Designing an antibody Fv against a DUF2946 domain-containing protein

The surface this antibody covers, on a DUF2946 domain-containing protein from Burkholderiales, is built from helices, strands and loops. It offers many hydrophobic side chains, interspersed with polar groups and a pair of positive charges on an early helix.

Target sequence: MDPLVQKALQRWPDVPACTGWLALDARGQWWIRDAEVHPWPRQGDGRLDKVGASRIQHEKLVEFIQRNYAADPQGYWFFQNGPQRVYVDLEAAPLILRLHGMEDGGLQPSWSAQTGQACVTTAGYVDENGRLFFATTAGPAIMHSLDTGLLAPWLDDALQTLALPGCEALRLERVHFGDLQRVLGFRTRPSIDLYAGREPPVGTA

Starting design: VH: QVQLVQSGAEVKKPGASVKVSCKAFGYIFIFHIVHWVRQAPGQGLEWVGWIITLQNFTRYAQKFQGRVTMTRDTSISTAYMELSRLRSDDTAVYYCAREEFDGDGLSISWGQGTMVTVSS VL: DIQMTQSPSSVSASVGDRVTIACQASQYIKDDVNWYQQRPGKAPQLLIYAADNLQSGVPSRFSGSGSGTDFTLTINSLQPEDFATYYCQQGYSSLYTFGGGTKLEIK

This is the structural model for those sequences.
């Protein structure tokens, strides 16, 4: 967490947290609204509904968010915007993993989260849609969909084992997405779970 | 580069209200704290209050409690300060200032100021 | 409210002089003092934050020091553009306050 952010939090500790403004999708893209929602809506397939939201494309701002991104003790993830804690609605998981070192037939795999943090996978899971989730040294994560092709040769046919080169084989447990939050210890819907009803509704002056 | 553009000068009678606007350009408005500061002619700076633009959370100097309201419209990146029950000693230049926490150090950007004149 | 007492209220100086401006808080405020320069007819500009941190783009002839209740702004080798009014400001509480200002005039 940045030094100026820590100082602002100490200086103004009574600024309330907020929800319903910021979301992270399963591809590691950050989305922001110009009015809060409770909850952040989802499409029928469970993807975040991004109507009325804008993708944050400013590289320096994305880096700032990602340096000041953490979990609370209940498993809700937030961005610390100076004195203000901004809780994040999650499409799938708080961390989005990219696989490195496998390009051009490379055999030295390494992982990083969308935050830029290097991490090590410690447990693996497959949901009902074939998505791969991991416990990592950095926290709960989902595999980025664009990298699944790099994993395919190292998965068995039944999706029970991932055996990357030079790594211990990782057993993959089948867990429904609705249960993964409990299993991995994270929460995806702060915009409804943490909404106290004290804030003005969306669109009021 | 962030630029803050304020609404034009106002002339008001005692007992009226004034609403000053501050429009932000060149950055995402909702990650800011916006301060309002005034300066009477020939006098020093006086802090009026601040708003956290992501939500309706405000703090006002004790002197202005009950007379000032700070709001924003995030869809047009604009902060507002409304001061009611104006008196002649409210004659001042009113500045907005944006405080941000991203980057190597503290950054504060100022609007150009709005002259509010209260006279009979 | 935390009161900020600034002295002197004005100072006359020549180009090349060293000038020191003092600011005293009514209570302990750690290092949470900012210093601003305001030229006539212009908005204030931040010079120094957290007592001794120079804002990007501010000349090195400006420096700040102090902690607790007593703070100073020093200008080494005064330049023509430095003739302005200077304000201290505490950010220790969520209710900011400014010092009364120090007008720096050419002698």
């Amino acid at each position: 967490m940045d030094p100026l952010v820590q100082k602002a939090l100490q200086r103004w500790p009574d600024v309330p947290a907020c929800t319903g403004w910021l979301a992270l999708d399963a591809r590691g893209q950050w989305w922001i609204r110009d009015a809060e929602v409770h909850p952040w809506p989802r499409q029928g397939d469970g993807r975040l509904d991004k109507v009325g939201a804008s993708r944050i494309q400013h590289e320096k701002l994305v880096e700032f968010i990602q340096r000041n991104y953490a979990a609370d003790p209940q498993g809700y993830w937030f961005f610390q915007n100076g004195p203000q804690r901004v809780y994040v609605d999650l499409e799938a998981a708080p961390l989005i993993l990219r696989l490195h070192g496998m390009e051009d037939g490379g055999l030295q795999p390494s992982w990083s989260a969308q935050t830029g943090q290097a991490c090590v996978t410690t447990a693996g899971y497959v949901d009902e849609n074939g998505r791969l989730f991991f416990a990592t040294t950095a926290g709960p994560a989902i595999m980025h969909s664009l990298d699944t092709g790099l994993l395919a040769p190292w998965l068995d046919d039944a999706l029970q084992t991932l055996a990357l080169p030079g790594c211990e084989a990782l057993r993959l447990e089948r867990v429904h997405f609705g249960d993964l939050q409990r299993v991995l210890g994270f929460r995806t819907r702060p915009s409804i779970d943490l909404y106290a009803g004290r804030e003005p509704p969306v669109g009021t002056a | 580069q962030v630029q803050l553009v304020q609404s034009g000068a106002e002339v008001k009678k005692p007992g009226a209200s004034v609403k000053v606007s501050c429009k932000a350009f060149g950055y995402i408005f909702i990650f800011h704290i916006v301060h309002w500061v005034r300066q009477a002619p020939g006098q020093g700076l006086e802090w009026v209050g601040w708003i956290i633009t992501l939500q309706n959370f405000t703090r006002y100097a004790q002197k202005f409690q009950g007379r000032v309201t700070m709001t924003r419209d995030t869809s047009i990146s604009t902060a507002y300060m409304e001061l009611s029950r104006l008196r002649s000693d409210d004659t001042a230049v009113y500045y907005c200032a944006r405080e941000e926490f991203d980057g190597d150090g503290l950054s504060i950007s100022w609007g150009q100021g709005t002259m509010v004149t209260v006279s009979s | 409210d935390i009161q900020m007492t600034q002295s002197p209220s004005s100072v006359s100086a020549s180009v090349g002089d060293r000038v020191t401006i003092a600011c005293q808080a009514s209570q302990y405020i750690k290092d949470d003092v900012n210093w601003y320069q305001q030229r006539p007819g212009k908005a204030p500009q931040l010079l120094i934050y957290a007592a001794d941190n120079l804002q990007s783009g501010v000349p090195s002839r400006f420096s700040g020091s102090g902690s607790g209740t007593d703070f100073t702004l020093t200008i080494n080798s005064l330049q023509p553009e430095d003739f302005a009014t200077y304000y201290c400001q505490q950010g220790y509480s969520s209710l900011y306050t400014f010092g009364g200002g120090t007008k720096l005039e050419i002698k």

All structures and binding effects here are computed predictions, not measurements. HC and LC mark the binder's heavy and light chains, numbered sequentially rather than by an antibody convention. Each trial modifies the baseline, the best design so far.

1. Problem: Does HC F31Y/N56M/F101S make a better or a worse binder? HC Phe31 rests against a patch including target Ile32, Leu61 and Phe79, HC Phe101 meets target Ala8, Phe64, Gly82 and Pro83, and HC Asn56 has no consistent partner. Solution: A far worse one is predicted, and the baseline stays. No reliable bound arrangement emerges. Making two hydrophobic contacts more polar may be responsible, but the changes cannot be separated.

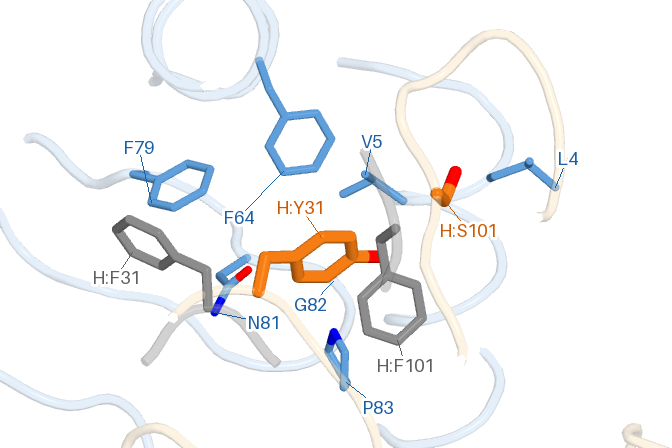
HC F31Y/F101S near target Phe64, Phe79 and Pro83, with old side chains gray, new ones orange and target residues blue. Only one of the repeated predictions is pictured each time, with dashes for its possible hydrogen bonds; the text follows the consensus of the predictions, so the two can differ.

2. Problem: After HC F101L/LC D32R, is the antibody predicted to bind more or less avidly? HC Phe101 lies against target Phe64 and its neighbours, while LC Asp32 forms salt bridges with target Lys7 and Arg11. Solution: Far less avidly, by prediction, so neither change is kept. The variant cannot be placed with confidence. Arginine probably repels the positive pair, and losing the aromatic ring may also hurt.

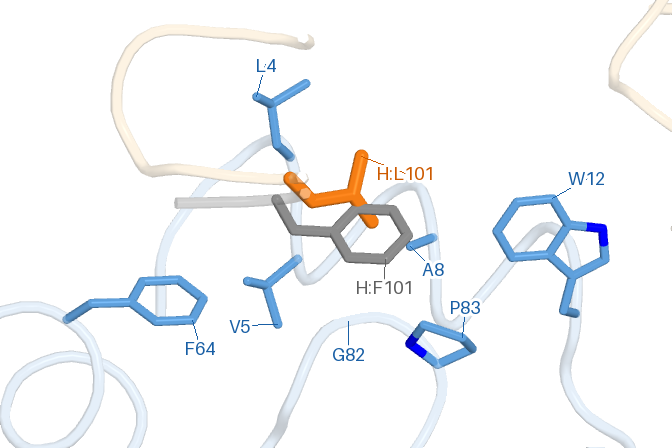
HC F101L, overlaid on the baseline's pose, near target Ala8, Phe64 and Pro83.

3. Problem: Does HC F57Y leave computed affinity intact? HC Phe57 covers target Val15 and Pro16. Solution: Yes, predicted affinity is about the same, and the baseline stands. Tyrosine covers the same residues, suggesting that either ring serves. Elsewhere, salt bridges from HC Arg59 to target Asp14 and from LC Asp31 to target Lys7 disappear without evident cost.

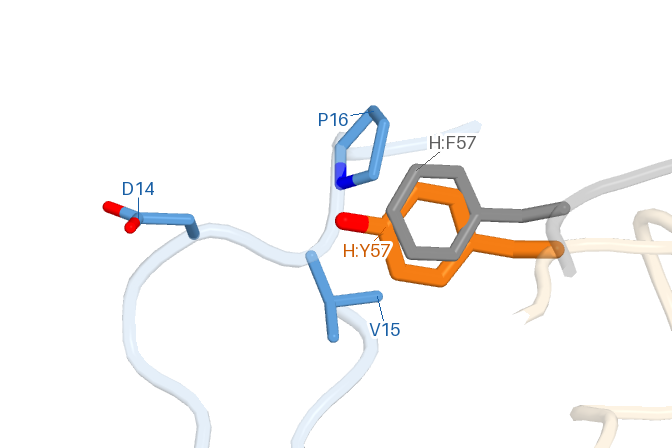
HC F57Y beside target Asp14, Val15 and Pro16.

4. Problem: How does modelled binding shift, if at all, with HC I28W/F57Y? HC Ile28 touches target Leu61, and HC Phe57 again covers target Val15 and Pro16. Solution: Computed binding shifts upward, and this becomes the baseline. HC Trp28 spans target Ile32 and Leu61, while HC Tyr57 adds target Val202 and Gly203. Since the tyrosine alone is neutral, the broad tryptophan ring likely drives the gain, though the two may cooperate.

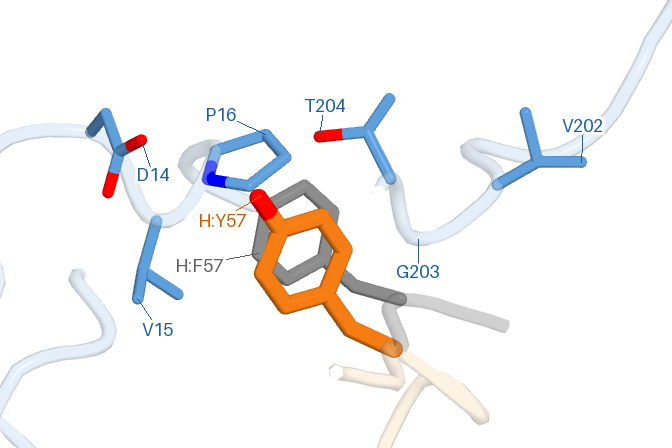
HC F57Y with target Val15, Pro16, Val202 and Gly203.

5. Problem: Could you judge whether HC Y57R gives a better or a worse binder? The tyrosine contacts target Val15, Pro16, Val202 and Gly203. Solution: A worse one is expected, so tyrosine stays. Arginine retains only target Pro16, presumably because a flexible, charged side chain covers this nonpolar surface less well than a ring.

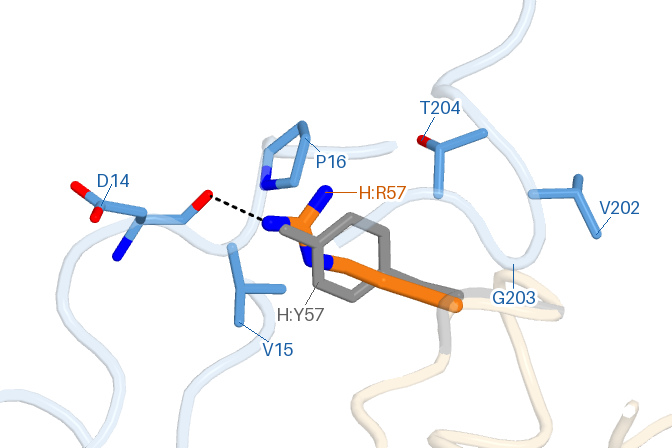
HC Y57R near target Val15, Pro16 and Val202.

6. Problem: After HC Q55I, is the target expected to be held more or less avidly? HC Gln55 touches target Cys18 and Pro201 and hydrogen-bonds to target Gln84. Solution: Less avidly, as modelled, and the change is dropped. Isoleucine meets target Pro16, Cys18 and Gln84, but its side chain cannot hydrogen-bond, which probably explains the loss.

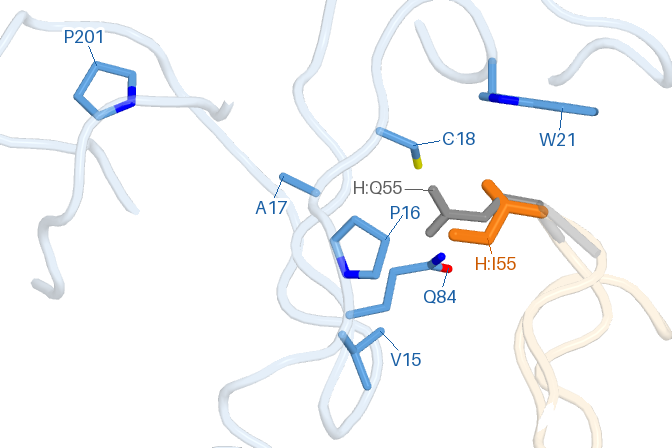
HC Q55I among target Pro16, Cys18 and Gln84.

7. Problem: Does HC F31N/HC Q55Y/LC S94W leave modelled affinity intact? HC Phe31 sits against target Leu61, Ile65, Phe79 and Asn81, HC Gln55 bonds to target Gln84, and LC Ser94 touches target Trp12. Solution: No, predicted affinity drops sharply, and the baseline holds. There is no dependable complex to inspect. Lost hydrophobic contact and crowding by the new rings are both plausible causes.

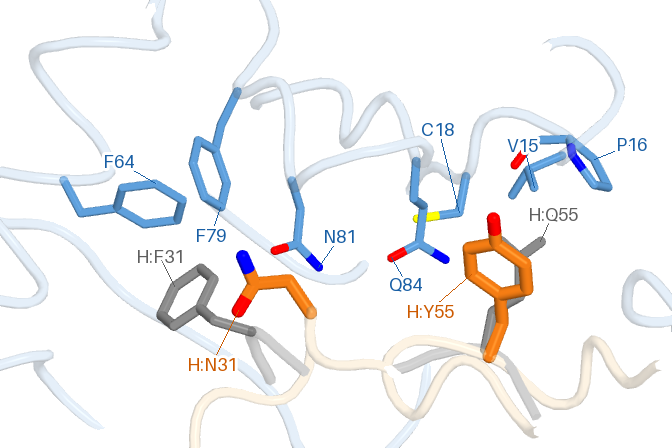
HC F31N/Q55Y, overlaid on the baseline's pose, near target Cys18, Phe79 and Gln84.

8. Problem: Can you tell how computed binding shifts with HC W28F/Q55W? HC Trp28 covers target Ile32 and Leu61, and HC Gln55 bonds to target Gln84. Solution: It shifts far downward in the prediction, so both changes are discarded. HC Phe28 contacts target Ile56 and Leu61, while HC Trp55 meets target Pro16, Cys18 and Trp21 without the hydrogen bond. LC Tyr49 gains target Leu4, but HC Phe101 and Asp102 lose target Trp12 and Phe64 respectively, suggesting that the antibody sits differently.

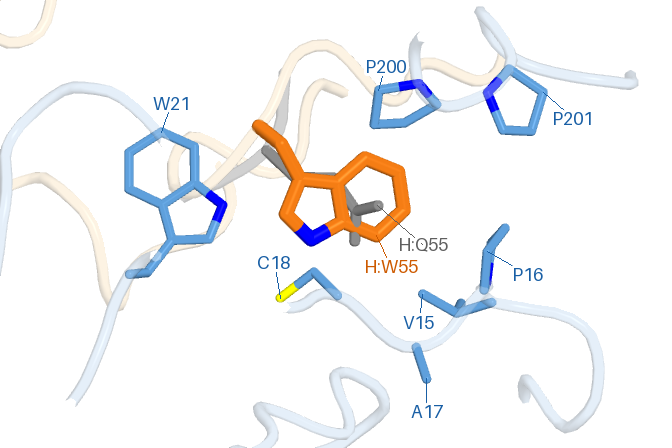
HC Q55W beside target Pro16, Cys18 and Trp21.

9. Problem: Is the binder better or worse with HC F31Y/I52G? HC Phe31 occupies the patch around target Leu61 and Phe79, and HC Ile52 touches target Val15. Solution: Far worse, by computation, leaving the baseline unchanged. No trustworthy placement results. The hydroxyl may suit that greasy patch poorly, and glycine removes a contacting side chain, but neither is tested alone.

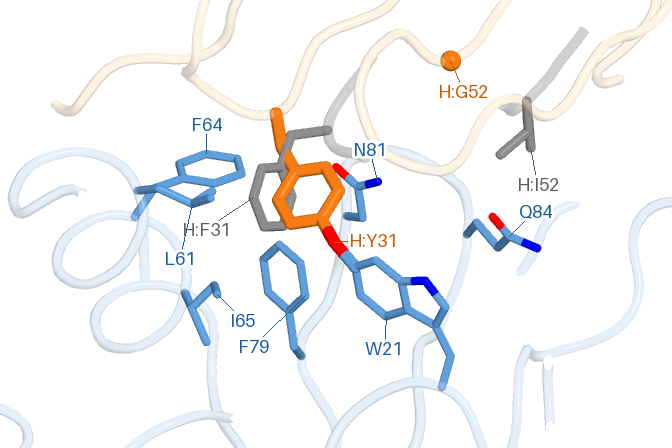
HC F31Y/I52G near target Leu61, Phe79 and Gln84.

10. Problem: After HC L54M/F101Y/D104P, is modelled binding more or less avid? HC Leu54 nestles among target Cys18, Trp21, Gln84 and Val86, HC Phe101 meets target Ala8, Trp12, Gly82 and Pro83, and HC Asp104 grazes target Leu4. Solution: More avid, the prediction says, and all three enter the baseline. Methionine keeps leucine's partners, tyrosine lies against target Leu4, Ala8 and Phe64, and proline makes no lasting contact. HC Gln55 also gains a bond to the backbone of target Ala17. Better packing or a stiffer loop could contribute.

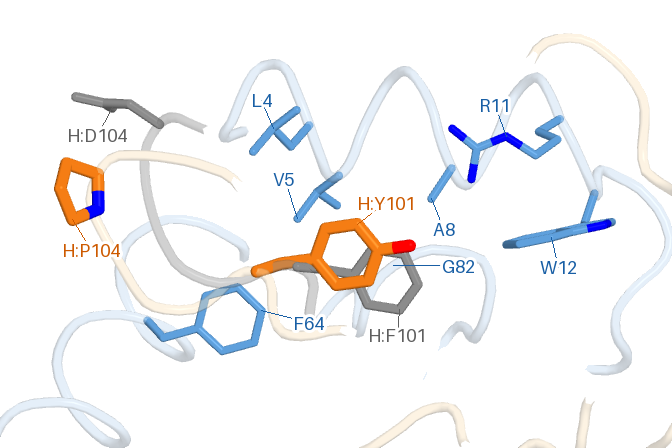
HC F101Y/D104P near target Leu4, Ala8 and Phe64.

11. Problem: Does HC F31I/H35V/E99V leave predicted affinity intact? HC Phe31 contacts target Ile32, Leu61, Phe79 and Asn81, HC His35 brushes target Trp12, and HC Glu99 forms a salt bridge with target Arg11. Solution: No, computed affinity drops, and the baseline remains. Isoleucine touches target Leu61 and Phe64 and keeps a backbone hydrogen bond to target Asn81, while neither valine engages steadily. Target Arg11 gains LC Asp32 but loses HC Glu99 and LC Gly91, an exchange that may account for part of the decline.

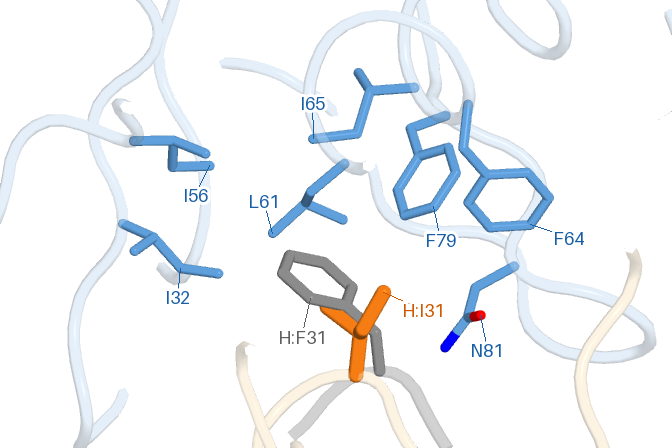
HC F31I among target Ile32, Leu61, Phe64 and Asn81.

12. Problem: Which way, if any, does HC Q55S shift predicted binding? The glutamine now hydrogen-bonds to target Gln84 and to the backbone of target Pro16 and Ala17. Solution: Upward, as modelled, giving a new baseline. Serine keeps only the bond to target Gln84, while nearby HC Ile52 gains target Pro83 and other contacts come and go. A small polar residue may let the loop settle, though the contacts alone do not explain the gain.

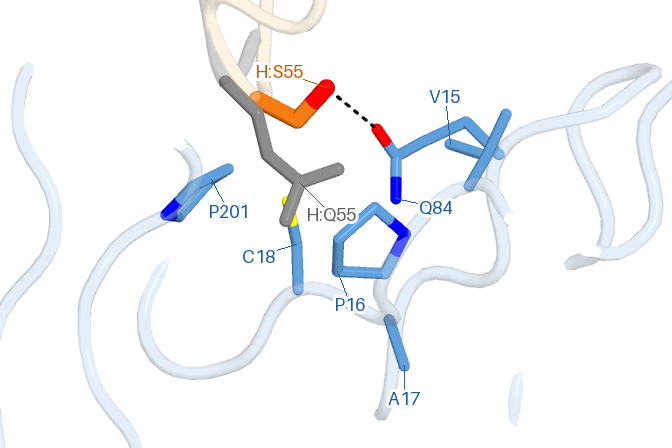
HC Q55S near target Pro16, Ala17 and Gln84.

13. Problem: Does HC F31L/HC D102S/LC S94A yield a better or a worse binder? HC Phe31 contacts target Ile32, Ile56, Leu61, Phe79 and Asn81, HC Asp102 touches target Phe64, and LC Ser94 touches target Trp12. Solution: A better one is predicted, and it becomes the baseline. Leucine retains target Ile32 and Leu61 and the backbone bond to target Asn81, while serine and alanine keep their predecessors' partners. Reduced charge and polarity beside the target's rings may help, but no single change can be credited.

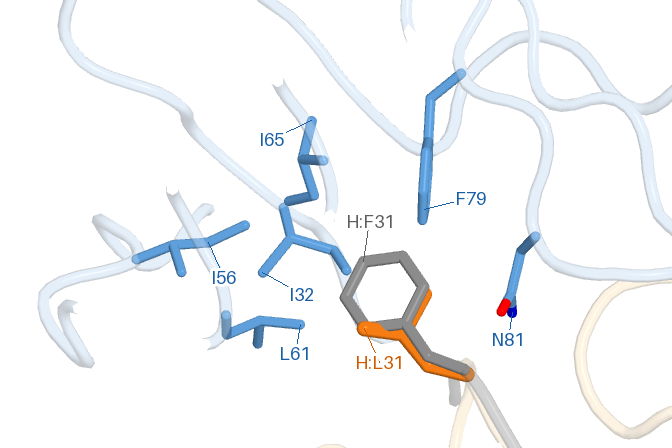
HC F31L beside target Ile32, Leu61 and Asn81.

14. Problem: After HC V34I/LC G91D/LC Y96L, is the antibody expected to bind more or less avidly? HC Val34 has no regular target partner, the LC Gly91 backbone bonds to target Arg11, and LC Tyr96 rests on target Trp12. Solution: Apparently neither; predicted binding is about unchanged, and the baseline stays. Aspartate adds salt bridges to target Lys7 and Arg11, leucine only skims target Arg11 and Trp12, and isoleucine remains uninvolved. Looser packing on target Trp12 and the loss of LC Asp31's bridge to target Lys7 may offset the additions.

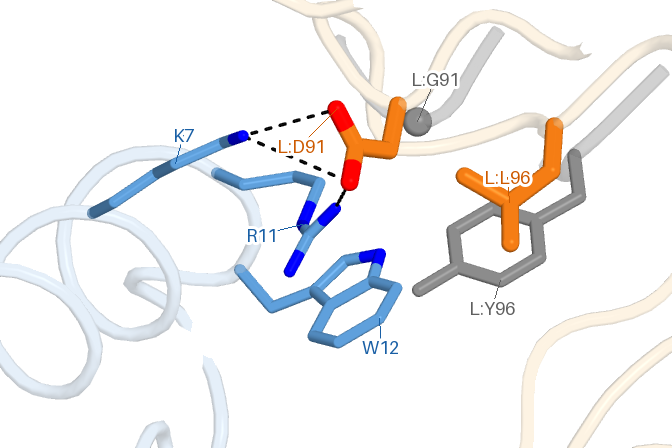
LC G91D/Y96L with target Lys7, Arg11 and Trp12.

The best design comes from trial 13 and is predicted to bind far better than the start, with a confidently modelled interface. It carries HC I28W/F31L/L54M/Q55S/F57Y/F101Y/D102S/D104P and LC S94A.

Final design: VH: QVQLVQSGAEVKKPGASVKVSCKAFGYWFILHIVHWVRQAPGQGLEWVGWIITMSNYTRYAQKFQGRVTMTRDTSISTAYMELSRLRSDDTAVYYCAREEYSGPGLSISWGQGTMVTVSS VL: DIQMTQSPSSVSASVGDRVTIACQASQYIKDDVNWYQQRPGKAPQLLIYAADNLQSGVPSRFSGSGSGTDFTLTINSLQPEDFATYYCQQGYSALYTFGGGTKLEIK

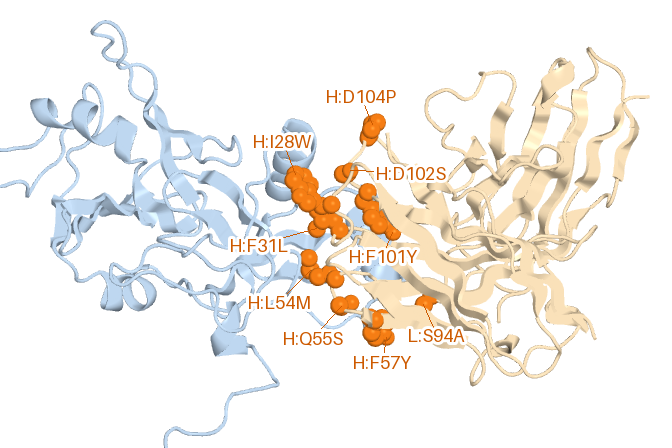
The final complex, with the target pale blue, the binder pale orange and side chains that differ from the start as orange spheres.

What does this target want? The predictions favor hydrophobic coverage: HC Trp28 and Leu31 over target Ile32 and Leu61, HC Met54 against target Cys18 and Trp21, and aromatic rings at HC 57, over target Val15 and Pro16, and HC 101, by target Ala8 and Phe64. At HC 55 they favor a small hydrogen-bonding partner for target Gln84. The best design also keeps LC Ala94 and Tyr96 against target Trp12, and acidic LC Asp31 and Asp32 facing target Lys7.

The predictions argue against arginine at HC 57 and bulky hydrophobic residues at HC 55. Less certainly, because these changes come only in combinations, they disfavor polar groups at HC 31, stripping HC 52 of its side chain, losing the ring at HC 101 and placing positive charge at LC 32.